Nanobody mutations against a PilZ domain-containing protein

The target was a PilZ domain-containing protein from an unclassified Candidatus Omnitrophota bacterium, possibly just one domain of it. The site was a face of beta strands with hydrophobic and aromatic side chains, bordered by charged residues.

Target sequence: MRTPKRILDRRRSVRIEENLPFRIGHEDYETEARTLNISSHGALCVVDRDIPLMTQLKIGLSIPSGTPPRQKEHTIRLKGVVVRKEEDGVTGKFYIAVYFSNISPKDLKTLQDYVEHRPQP

Starting nanobody: QVQLVESGGGLVQAGDSLRLSCAASGRTSSNYLAGWFRQALGKEREFVAVINWSDGSTYYTDSVKGRFTISRDNAKNTVYLQMNSLKPEDTAVYYCARQRDYSGMSPDIDDLFAYWGQGTQVTVSS

In silico complex, binder last:
Amino acid sequence: MRTPKRILDRRRSVRIEENLPFRIGHEDYETEARTLNISSHGALCVVDRDIPLMTQLKIGLSIPSGTPPRQKEHTIRLKGVVVRKEEDGVTGKFYIAVYFSNISPKDLKTLQDYVEHRPQP
Amino acid sequence: QVQLVESGGGLVQAGDSLRLSCAASGRTSSNYLAGWFRQALGKEREFVAVINWSDGSTYYTDSVKGRFTISRDNAKNTVYLQMNSLKPEDTAVYYCARQRDYSGMSPDIDDLFAYWGQGTQVTVSS
């Protein structure tokens, strides 16, 4: 069995495959997407609109907070930038890589703690 | 593999200008993203500017818009950060970063900025 703790190269943050709510706003456009993966620096998600590269997005990321039985949803608000985009020719939807360009230190710590405590199979 | 070397940092007074350079060596033919980040003492590294090499589009963090300009020189494989109207709060170590040579869609966004320089200090005195 492989030990997944060191799959990441020496230079990379922890990245997890999580399907988290990922609300995106840009001008008068708002949509709810879900992450395909996420780290403390960014996320990959699928959207149904062609968003230009380098577009700034307002993002609401929802993560579980607290411990059972009092687990709650915590929304982190941040800004991100679309840095990569590929159209899925089968579905006509778009995979976008979003780099988190502005996140408060408190929320960054919350996200880092969440990601680091979610080991991958 | 790509090596990045920043230069152009230094000590300046508020209101001055500096131009940072980031020269890349090694293979970069498919790298589309280049950026500048900075880290002030006791703070987390923060994004400053990014340029998409393929179409020249740029994005800046709010605190530097109108004062900083990211640009490139393809012949020299070099990315610049022109910093005008410098303020004491711009004091930081500045890092350049480049996208990995990458030919496919990946779920791992960390691959986007995989190469980092060692940093150059910018100090702005009041």

No binding was measured: every structure and outcome here came from a prediction model. Residues are numbered sequentially along each chain, without an antibody scheme. Each step mutated the incumbent, the best nanobody so far, and was compared with it.

Step 1, Asp108Asn/Asp110Leu/Leu112Ala in CDR3, made binding less likely by the model, and no reliable pose emerged. Asp108 had formed a salt bridge with target Arg15, Asp110 had lain against target Arg12 and hydrogen-bonded to the Ser13 backbone, and Leu112 had covered target Val83. Removing two acids beside arginines may have been costly.

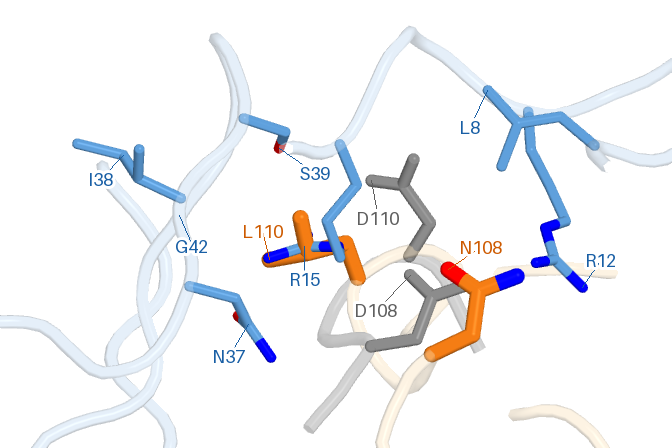
Asp110Leu and Asp108Asn overlaid on the earlier pose near target Arg12 and Arg15, with old side chains gray, new ones orange and target residues blue. Each close-up shows one of several predicted models, with close polar atoms joined by dashes; the discussion ignores those that don't recur across predictions.

Step 2, Asn52Phe/Tyr59Phe/Gln99Asn, also lowered the modelled chance of binding and left the pose uncertain. In CDR2, Asn52 had rested on target Met54, and Tyr59 had contacted target Met54 and Val81 while hydrogen-bonding to Gln56. Gln99 in CDR3 had only grazed target Arg84. A bulky ring at 52 could have crowded Met54.

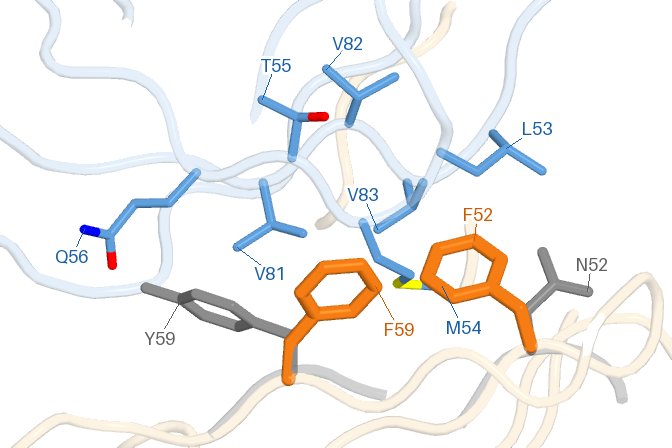
Tyr59Phe and Asn52Phe on the earlier pose, near target Met54, Gln56 and Val81.

In step 3, Ala34Met/Ile109Lys/Asp110Glu was more likely to bind, by the model, and became the incumbent. Position 34 in CDR1 made no lasting target contact either way. Positions 109 and 110 gave up their hold on target Ala97, Arg12 and Ser13 and merely brushed Arg15. As the pose shifted, nanobody Leu33 reached target Met54 while Asn52 loosened from it. Nanobody Glu44 gained a hydrogen bond to target Gln112, and Gln99 one to the target Val83 backbone. The benefit may have come from this reseating.

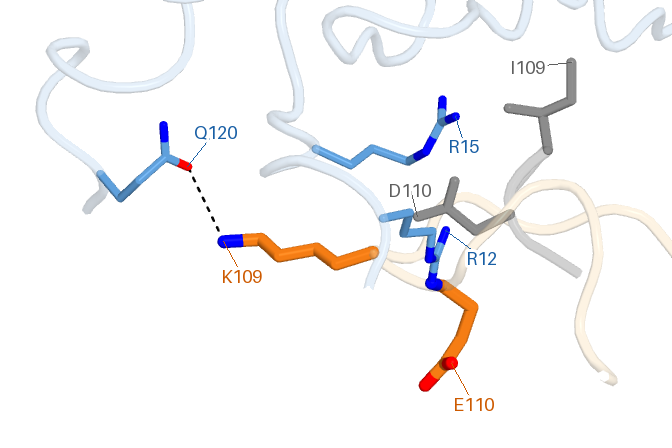
Ile109Lys and Asp110Glu near target Arg12 and Arg15, with the old nanobody laid onto the new pose.

With Gln99Pro/Ser103His/Gly104Asp, step 4 was far less likely to bind in the model and had no dependable pose. Proline cannot reproduce the hydrogen bond from Gln99 to the target Val83 backbone. Ser103 and Gly104 had both skimmed target Glu86, which a new aspartate might repel.

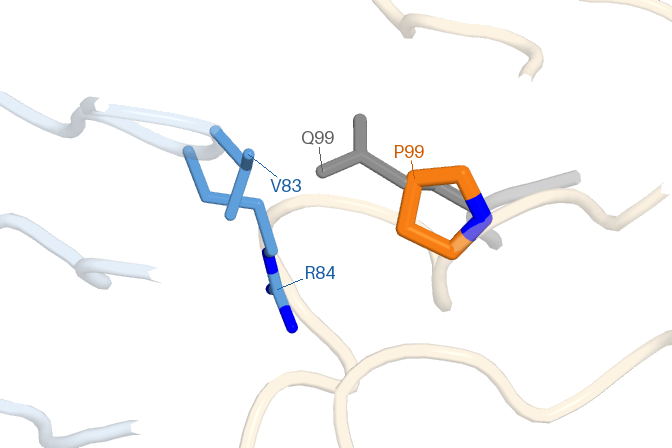
Gln99Pro on the earlier pose, beside target Val83 and Arg84.

Step 5, Ile51Arg/Asn52Asp/Tyr59Arg, sharply cut the predicted likelihood of binding, and the pose was unresolved. Ile51 and Asn52 had lightly touched target Met54, while Tyr59 now lay on target Val81 and hydrogen-bonded to Gln56 and Ser101. Three new charges probably suited this largely uncharged patch poorly.

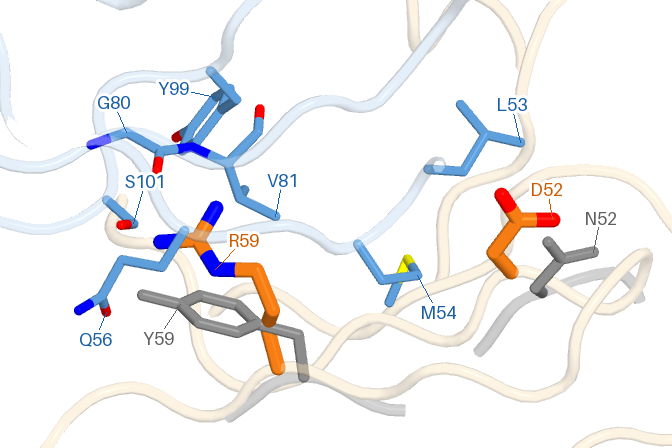
Tyr59Arg and Asn52Asp on the earlier pose, near target Met54, Gln56 and Val81.

Ser57Asn/Asp111Pro/Leu112Ile, in step 6, was much less likely to bind by the model, which could not place it reliably. Ser57 and Asp111 had only fringe contacts with target Met54 and Arg12, respectively, but Leu112 had nestled among target Gly42, Val83, Ala97 and Tyr99. Proline followed by a beta-branched residue may have distorted CDR3.

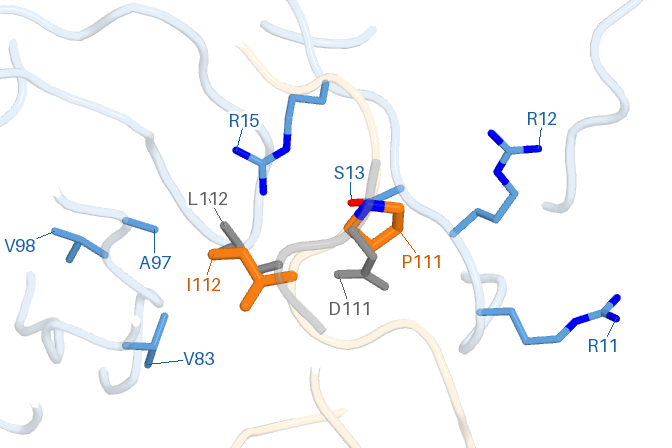
Leu112Ile and Asp111Pro near target Arg12, Val83 and Ala97.

For step 7, Thr58Ser/Ser103Leu/Pro107Ile, binding was modelled as far less likely, with no settled pose. The original residues had only grazed target Met54, Glu86 and Asn37, respectively, so contacts did not explain the drop.

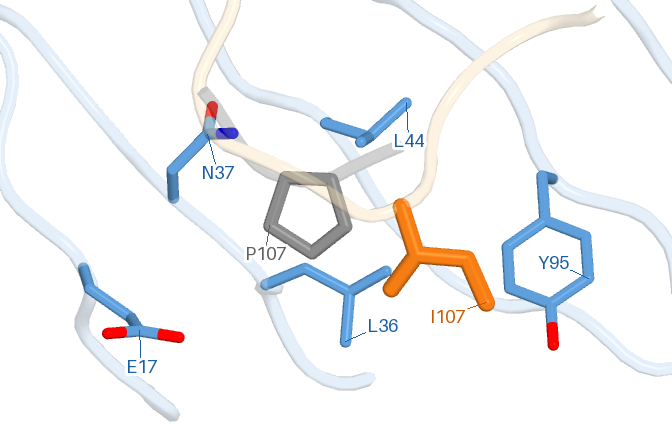
Pro107Ile near target Asn37 and Leu44.

Step 8, Leu33Asp/Asn52His/Phe113Met, made binding much less likely in the model and the pose doubtful. Leu33 in CDR1 had spanned target Met54 and Val83, Phe113 in CDR3 had also met Val83, and Asn52 had sat at the edge of Met54. Burying an acid against these hydrophobic side chains would be expected to cost binding.

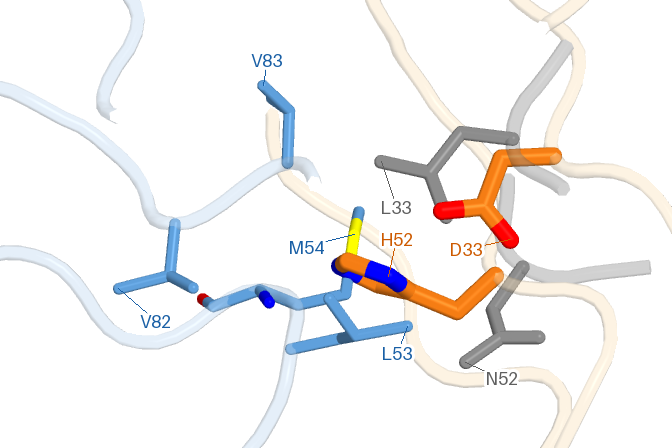
Leu33Asp and Asn52His on the earlier pose, near target Met54 and Val83.

In step 9, Leu33Ala/Ser103Tyr/Glu110Gln left the nanobody far less likely to bind, by the model, and without a trustworthy pose. Ser103 and Glu110 had been marginal contacts for target Glu86 and Arg15. Alanine was probably too short to span Met54 and Val83, though its effect was not isolated.

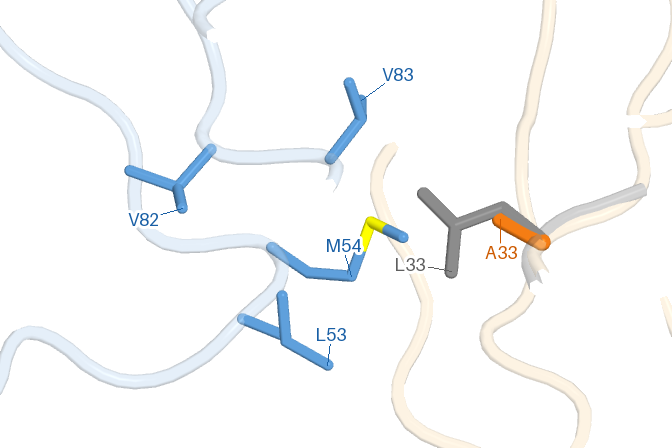
Leu33Ala beside target Met54 and Val83.

Step 10, Tyr59Val alone, made binding far more likely by the model and was carried forward. Valine gave up the tyrosine's hydrogen bonds to target Gln56 and Ser101 and sat against Met54, Gln56 and Val81. The pose moved: nanobody Phe47 reached target Val81, Asn52 returned to Met54 and Glu44 pressed against Gln112, while Met105 drew back from target Leu44 and Arg84. A compact hydrophobic side chain apparently let this face fit better, outweighing the lost bonds.

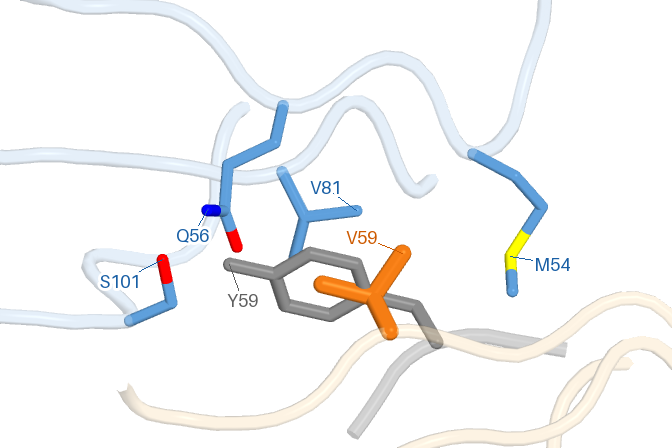
Tyr59Val against target Met54, Gln56 and Val81.

Arg100Gly/Ser103Gly/Ala114Pro, step 11, was predicted to be much less likely to bind. None of these CDR3 residues had held a lasting target contact, and the new glycines only brushed target Arg84. In the shifted pose, nanobody Met105 gained contacts, but Phe47 left target Val81 and Glu44 lost its packing on Gln112. A change in loop shape may have unseated the framework.

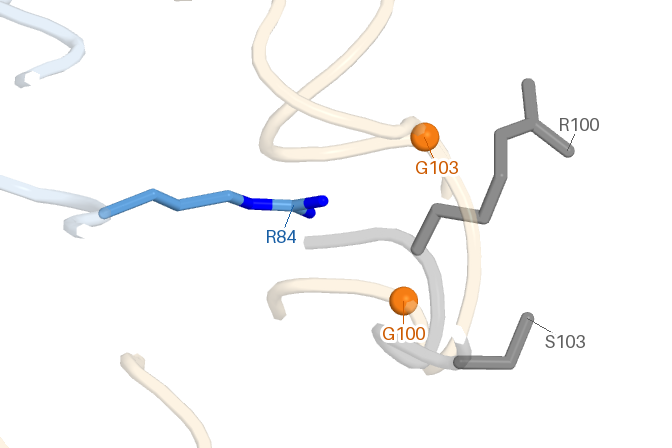
Arg100Gly and Ser103Gly near target Arg84.

At step 12, Tyr102Leu/Lys109Leu/Glu110Gln greatly reduced the modelled likelihood of binding. Leu109 did settle against target Arg15, Asn37, Ala43 and Leu44. However, position 102 loosened from target Arg84, and position 110 traded a backbone hydrogen bond to Arg15 for simple packing. Framework Thr61 also lost its hydrogen bonds to target Ser101 and Asn102 as the pose moved. The local gain seemingly did not offset these losses.

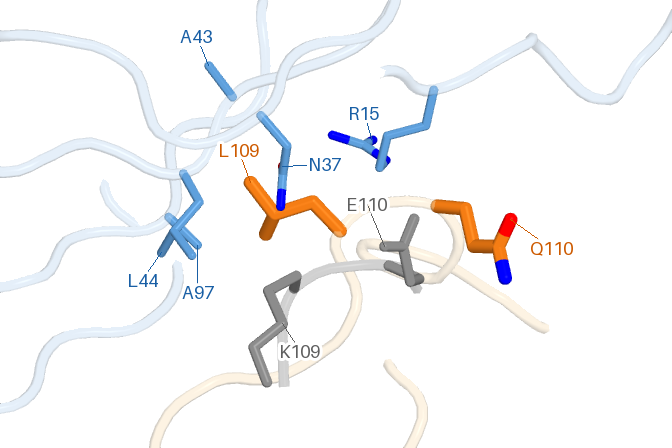
Lys109Leu and Glu110Gln near target Arg15, Asn37 and Leu44.

Step 13, Tyr102Phe, was less likely to bind according to the model. Without the hydroxyl, the ring only skimmed target Arg84. The pose shifted, with nanobody Gln99 and Met105 moving onto Arg84 and Leu112 leaving target Val83. The hydroxyl may have helped position this version of the loop.

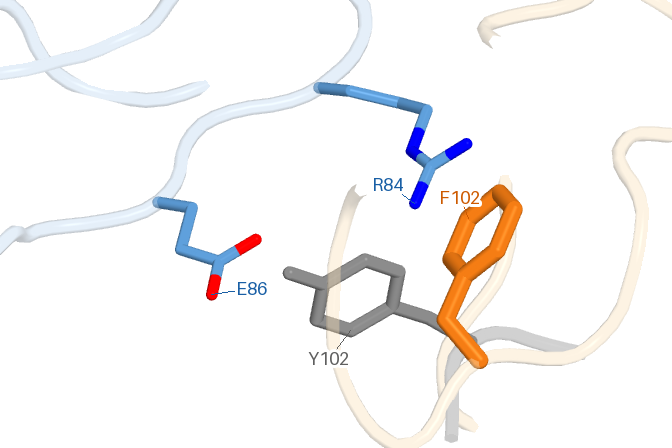
Tyr102Phe near target Arg84 and Glu86.

Step 14, Ser57Arg/Glu110Gln/Leu112Asn, gave a far lower predicted chance of binding and no clear pose. Ser57 had bordered target Met54, the Glu110 backbone had bonded to target Arg15, and Leu112 had covered target Val83 and Tyr99. Losing an acid near Arg15 was again a possible cause, as was the bulky charge at 57.

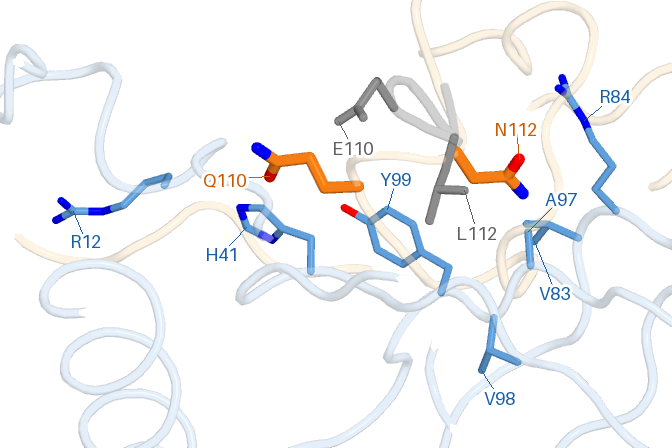
Leu112Asn and Glu110Gln on the earlier pose, near target Arg12, Val83 and Tyr99.

In step 15, Asp101Glu/Ser103Gly/Leu112Ser was more likely to bind, by the model, and took over as incumbent. Glu101 came just within reach of target Arg84, and position 103 stayed clear of the target. Ser112 only brushed target Val83 and Ala97, giving up the leucine's packing, and nanobody Pro107 left target Leu44 as the pose shifted. The contacts did not explain the gain, but a large hydrophobe at 112 was evidently dispensable here.

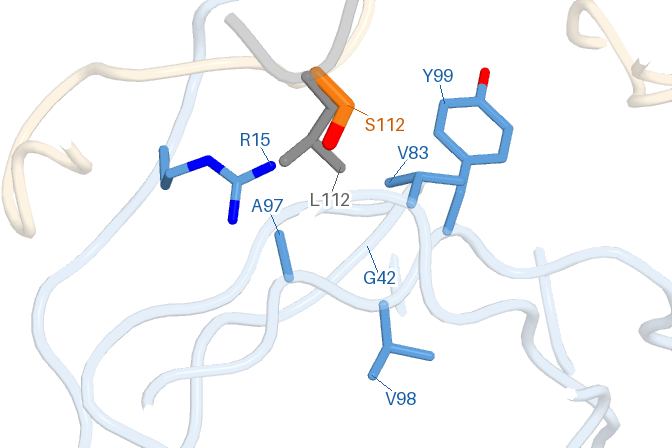
Leu112Ser near target Val83, Ala97 and Tyr99.

Step 16, Tyr102Pro/Pro107Asp/Ala114Pro, was about as likely to bind in the model, so the incumbent stayed. Position 102 lost its by now faint touch on target Arg84, position 107 lost a backbone hydrogen bond to target Asn37, and 114 remained out of contact. Nanobody Met105 gained target Leu44, and Arg100 moved against Arg84 despite their like charges. Gains and losses may have cancelled.

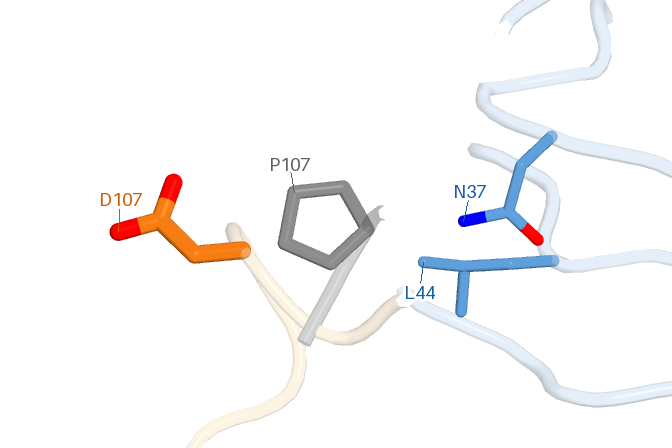
Pro107Asp near target Asn37 and Leu44.

With Leu33Ala/Asn52Leu/Val59Thr in step 17, binding became far less likely by the model and the pose was indeterminate. All three original residues had rested on target Met54, with Leu33 also on Val83 and Val59 on Gln56 and Val81. Shortening one and adding polarity to another probably disrupted this shared patch.

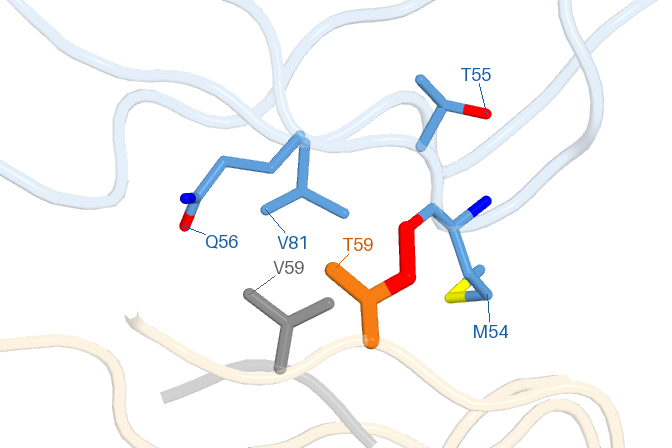
Val59Thr near target Met54, Gln56 and Val81.

The best design came from step 15 and carried Ala34Met/Tyr59Val/Asp101Glu/Ser103Gly/Ile109Lys/Asp110Glu/Leu112Ser. By the model, it was far more likely to bind than the starting nanobody, and its interface was confidently predicted.

Final nanobody: QVQLVESGGGLVQAGDSLRLSCAASGRTSSNYLMGWFRQALGKEREFVAVINWSDGSTVYTDSVKGRFTISRDNAKNTVYLQMNSLKPEDTAVYYCARQREYGGMSPDKEDSFAYWGQGTQVTVSS

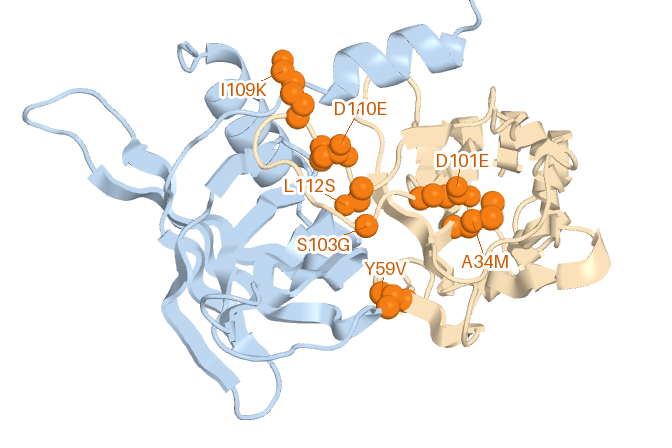
The final complex, with the target pale blue, the nanobody pale orange and side chains that differ from the start as orange spheres.

The predictions favored hydrophobic cover for target Met54, Val81 and Val83, supplied by nanobody Leu33, Phe47, Val50 and Val59, with Asn52 alongside. Valine at 59 was the only gain traced to a single mutation. Target Tyr99 was met by nanobody aromatics at 37, 47 and 113, and target Tyr95 and Ile96 by Met105.

Around this core, the favored design paired acids with target bases: nanobody Asp111 with Arg12 and Arg15, and Asp62 with Lys79. Hydrogen bonds ran from nanobody Glu44 to target Gln112, Thr61 to Ser101 and Asn102, and Gln99 to the Val83 backbone. The framework contacts were never tested by mutation.

The predictions argued against shrinking or charging Leu33, replacing Asn52 or Gln99, adding arginine to CDR2 and removing the acid at 110. These changes were only tried in combination, so each warning is tentative. Extra CDR3 packing was no reliable guide, and the model appeared to favor keeping CDR1, CDR2 and the framework seated together.